The target was a DUF971 domain-containing protein from Chloroflexota, and the binder was an antibody Fv directed at a site formed mainly by strands and adjoining loops.

Target sequence: MNNLTPAQKTPQNIEVDIRQREVRITWQDGVQHTFTFDDLRRICPCAVCNELRRSDDPLRILTPDQQVVNADLLPARPVEMVGNYGLQFFWQDGHNSGIYAFDYLRQMGDGQETG

Starting Fv: VH: QVQLQESGPGLVKPSQTLSLTCSFSGFSLDILGVAVGWIRQPSGKGLEWLAHIEWDDEKNYNPSLKSRLTISKDTSKNQVSLKITSVTAADTAVYFCARINTLFRVIQSWGQGTLVTVSS VL: DIQMTQSTSSLSASVGDRVTITCRASQSIGNSLNWYQQKPGKAVKLLIYWASNLQSGVPSRFSGSGSGTDYTLTISSLQQEDFATYFCQQGYTSTGTFGQGTKLEIK

The site comprised the strand from Q12 to D17 with its flanking loops, the stretch from P78 to N84, and the nearby R24, Q28 and F102. Binder residues carry the prefix H: (heavy chain) or L: (light chain), target residues have no prefix, and numbering is sequential along each chain. All structures and outcomes were computed rather than measured, and may not reflect real binding. Each design was compared with its parent, the best design up to that point.

The H:I31N substitution replaced a CDR-H1 isoleucine that lay against E15 and D17. The model suggested that it severely hindered recognition of the target. The asparagine only grazed E15, V16, D17 and R24. Even acidic residues offer nonpolar carbon for packing, which isoleucine probably covered better than a small amide could.

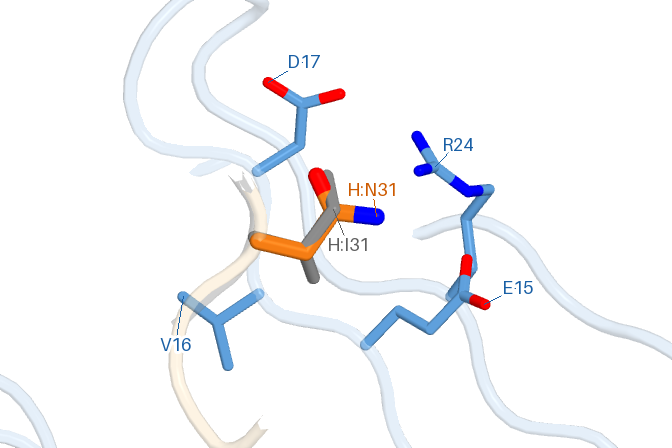
H:I31N beside E15, V16, D17 and R24, with the old side chain in gray, the new one in orange and target residues in blue. In every panel, a dashed line is a polar contact in that particular model; the description keeps to bonds found in a majority of the models.

In CDR-L2, L:W50N replaced a tryptophan that contacted P11, M81, N84 and F102. Relative to the parent, the design was predicted to be far worse. Only a marginal contact with N84 remained at this position, although L:S56 now met Q12. Asparagine was probably too small and polar to span this largely nonpolar patch.

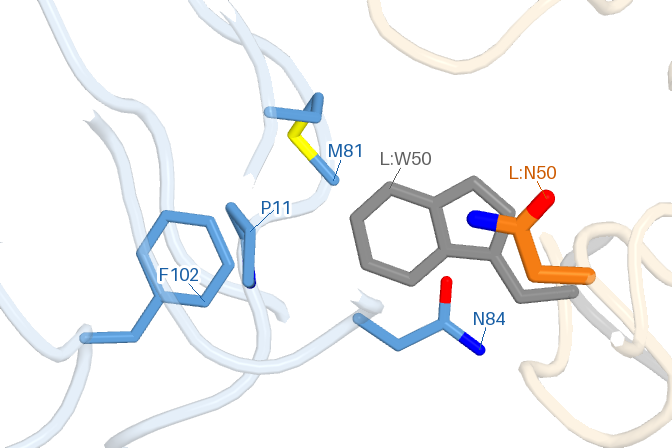
L:W50N with target residues P11, M81, N84 and F102.

L:S32N changed a CDR-L1 serine that had no consistent contact with the target. The substitution was predicted to enhance affinity and was carried forward. The longer side chain just reached N84, but so faint a contact did not clearly explain the gain.

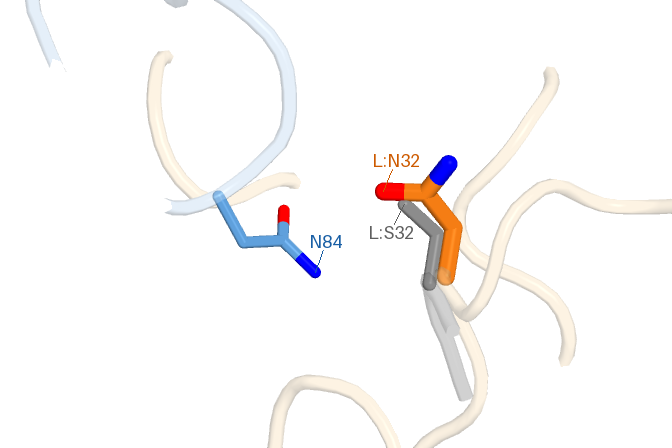
L:S32N next to N84 of the target.

In CDR-H3, H:L103Y exchanged a leucine resting on I14 for tyrosine. Modelling indicated that recognition was greatly impaired. The tyrosine touched I14, V16, V79 and M81, but H:L32 lost its contact with V79 and L:Y49 its hydrogen bond to Q28. The larger ring may have gained its contacts by displacing other parts of the interface.

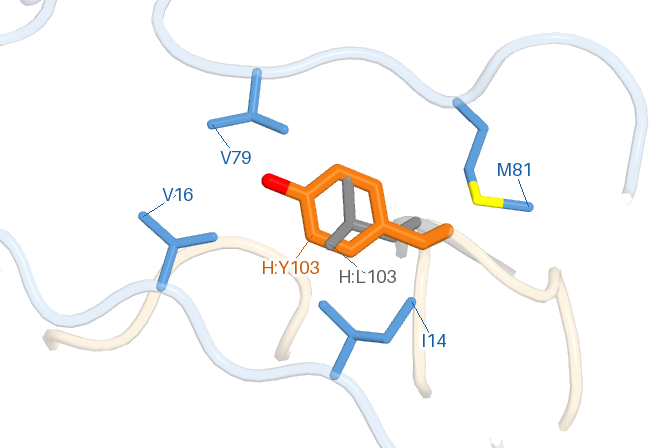
H:L103Y among I14, V16, V79 and M81.

H:I31H put histidine in place of the isoleucine that covered E15 and D17. The computed result was worse than for the parent. Histidine retained the packing against D17 but not E15, suggesting that a polar ring, like the amide, fitted this surface less well than a branched hydrocarbon.

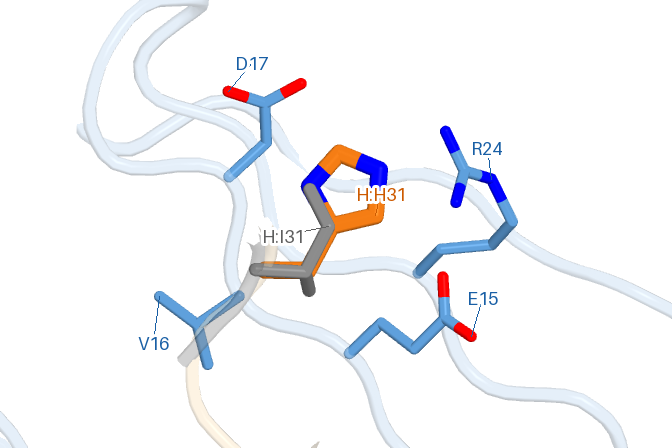
H:I31H with E15, V16, D17 and R24.

L:G30Y introduced tyrosine at a CDR-L1 glycine that lay at the edge of contact with N84. The change was expected to reduce affinity sharply. The tyrosine also only skirted N84, so the contacts offered no explanation. The loop may need a backbone conformation that glycine adopts more readily.

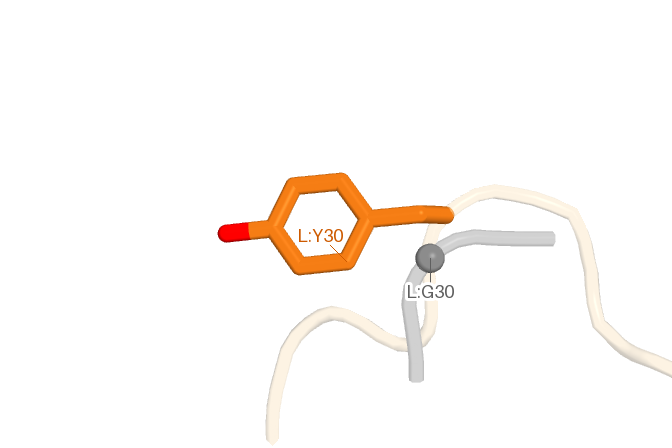
L:G30Y, with no target residue near enough to be drawn.

L:L54H altered a CDR-L2 leucine whose backbone formed a hydrogen bond with Q28. In the model, recognition was essentially unaffected, and the parent was retained. The bond persisted with histidine, consistent with an interaction that depended little on the side chain.

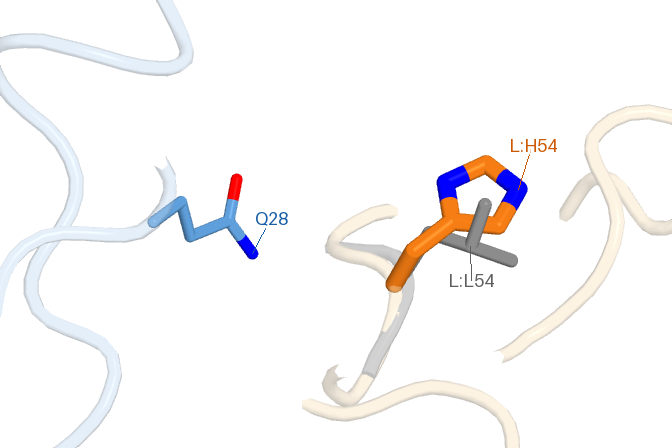
L:L54H beside Q28.

L:W50F placed a smaller aromatic ring where tryptophan spanned P11, M81, N84 and F102. This design ranked below the parent in the predictions. Phenylalanine held M81 and N84 but no longer packed against P11 or F102. Aromatic character apparently supplied only part of what the broad indole provided.

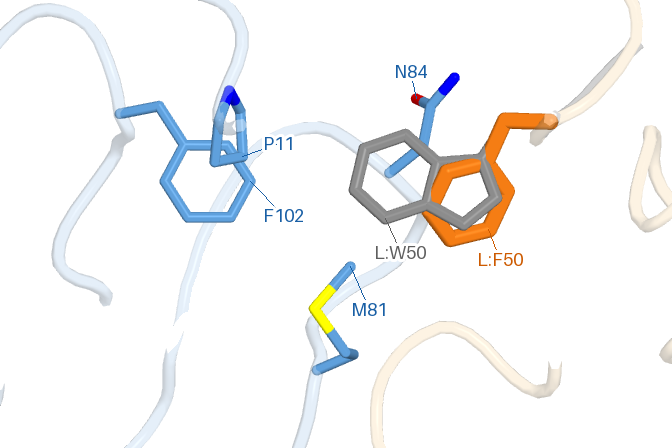
L:W50F shown against P11, M81, N84 and F102.

L:N31F replaced a CDR-L1 asparagine that made only glancing contact with N84. It was computed to be an affinity-enhancing change, and the design, which also carried L:S32N, became the parent. The phenylalanine lay against G83 and N84. This packing may have contributed, although the benefit could also have come from removing the asparagine.

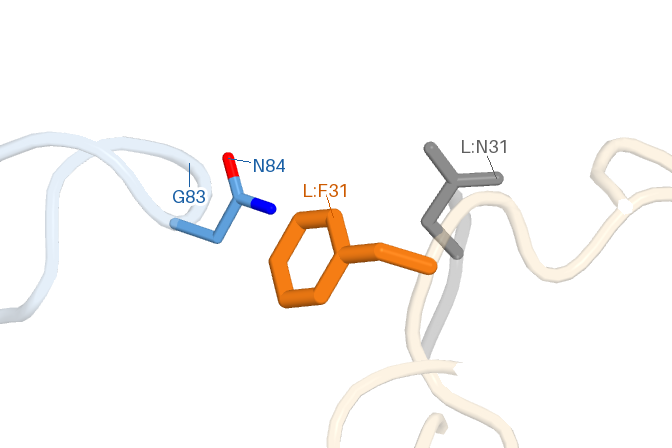
L:N31F at target residues G83 and N84.

L:W50H replaced the tryptophan, which in this parent contacted P11, M81 and N84. The model pointed to poorer recognition of the target. Histidine kept only M81, and new contacts of H:L103 with E80 and H:F104 with M81 did not compensate. As with asparagine and phenylalanine, reduced coverage of the patch was the likely cause.

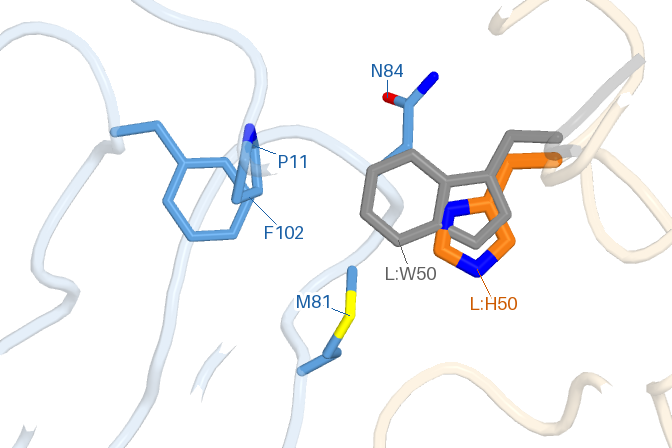
L:W50H with P11, M81, N84 and F102.

In CDR-H3, H:F104L substituted leucine for a phenylalanine that lay along P11, Q12, N13 and I14. The design was predicted to be better than the parent and took its place. Leucine packed against only P11 and I14, and the bond between L:Y49 and Q28 was lost. However, H:V34 now contacted E15, while H:N101 and H:Q108 gained hydrogen bonds to the backbones of I14 and Q12, respectively. The smaller side chain may have let the loop settle closer to the strand.

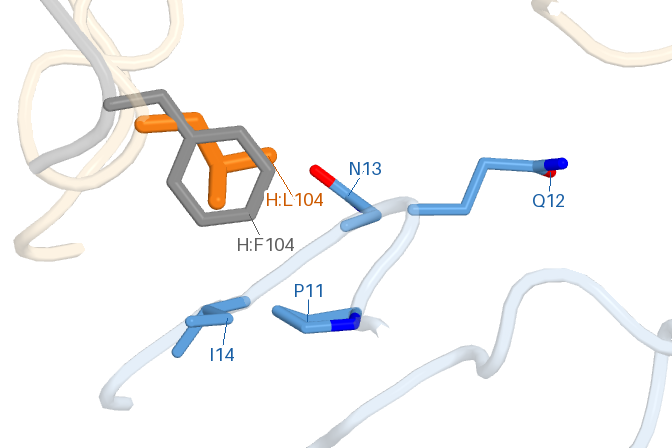
H:F104L alongside P11, Q12, N13 and I14.

L:F31D introduced aspartate where phenylalanine rested on G83 and N84. The change was predicted to be about neutral for affinity and was not kept. Aspartate scarcely reached N84, but the neighboring L:N32 gained a hydrogen bond to it. That bond may have offset the lost packing, or the packing may have mattered little.

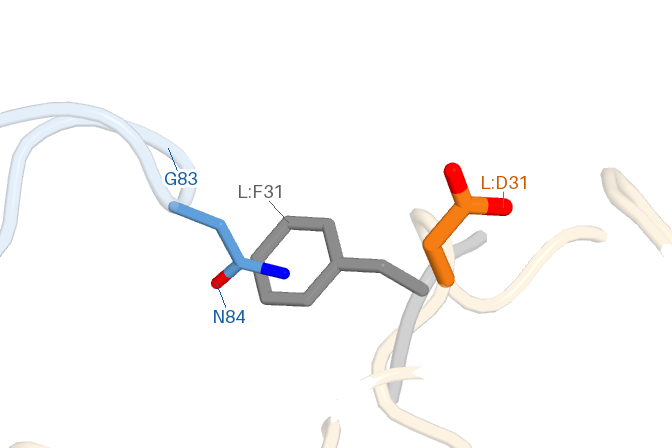
L:F31D near G83 and N84.

H:D30K reversed the charge of a CDR-H1 aspartate that formed a salt bridge with R19. The model suggested little effect on recognition, so the parent stood. The lysine placed a positive charge near R19, which would ordinarily be unfavorable. The contacts did not explain this tolerance, although flexible side chains and screening by water can soften such interactions.

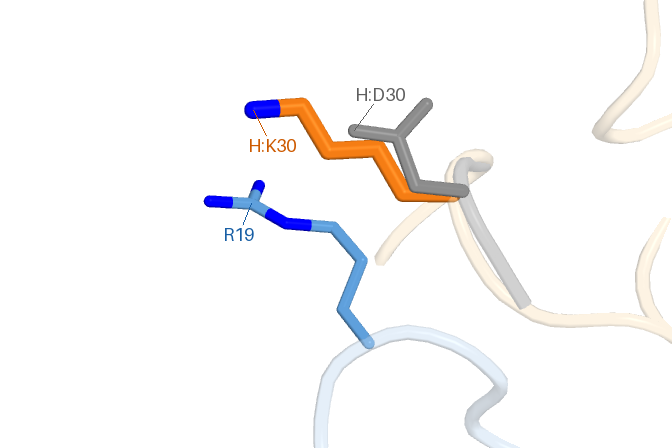
H:D30K next to R19.

L:F31H exchanged the phenylalanine on G83 and N84 for histidine. The design and its parent were computed to be roughly equivalent, and phenylalanine was retained. Histidine only brushed N84. Since both histidine and aspartate matched phenylalanine without its packing, the advantage over asparagine could not be assigned to that packing alone.

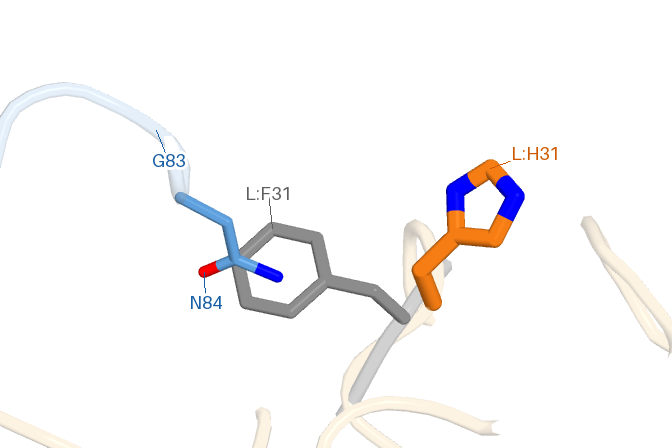
L:F31H with G83 and N84.

H:Q108L replaced a CDR-H3 glutamine that was hydrogen bonded to N13 and the backbone of Q12. Predicted affinity was about unchanged, and the substitution was not adopted. Leucine lost these bonds and made little contact with either residue, while H:L104 gained packing against Q12. Because such hydrogen bonds replace bonds to water, their net contribution may have been small.

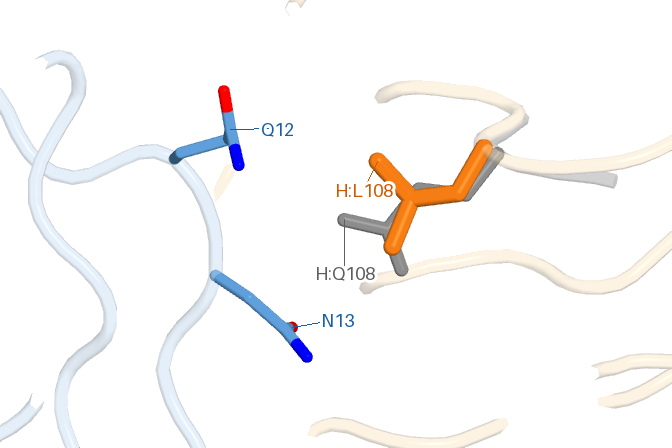
H:Q108L beside Q12 and N13.

The best design of the series combined L:S32N, L:N31F and H:F104L. It ranked far above the starting Fv, and its interface was predicted with confidence.

Final Fv: VH: QVQLQESGPGLVKPSQTLSLTCSFSGFSLDILGVAVGWIRQPSGKGLEWLAHIEWDDEKNYNPSLKSRLTISKDTSKNQVSLKITSVTAADTAVYFCARINTLLRVIQSWGQGTLVTVSS VL: DIQMTQSTSSLSASVGDRVTITCRASQSIGFNLNWYQQKPGKAVKLLIYWASNLQSGVPSRFSGSGSGTDYTLTISSLQQEDFATYFCQQGYTSTGTFGQGTKLEIK

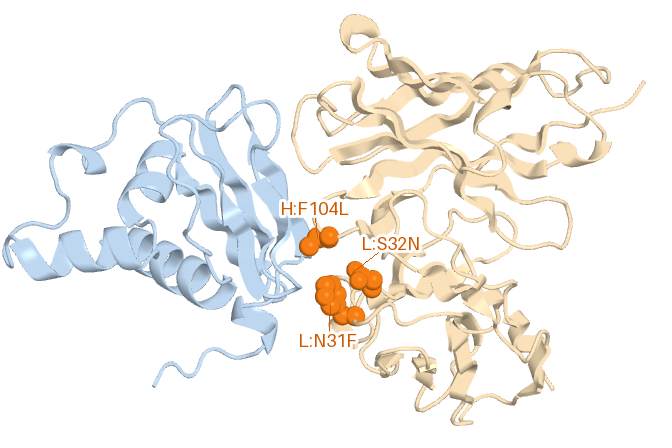
The whole final complex, with the target in pale blue, the binder in pale orange and the side chains that differ from the start as orange spheres.

Overall, the predictions favored nonpolar side chains sized to their part of the site. These were tryptophan at L:50 to span P11, M81 and N84, isoleucine at H:31 over E15 and D17, and leucines at H:103 and H:104 around I14. In CDR-L1 they favored glycine at L:30 and asparagine at L:32, while phenylalanine, aspartate and histidine served about equally at L:31. The modelled interface also included backbone pairing of H:L32 with V16, packing of H:W55 against I18, and hydrogen bonds from H:N101 to N13 and I14 and from L:Y49 to P11, although these binder positions were not varied.

The model disfavored smaller side chains at L:50, polar replacements at H:31, tyrosine at H:103 or L:30, phenylalanine at H:104 and asparagine at L:31. It tolerated the substitutions tried at H:30, H:108 and L:54. For this target, predicted binding appeared to depend more on a close steric fit than on the salt bridge to R19 or the hydrogen bonds of H:Q108.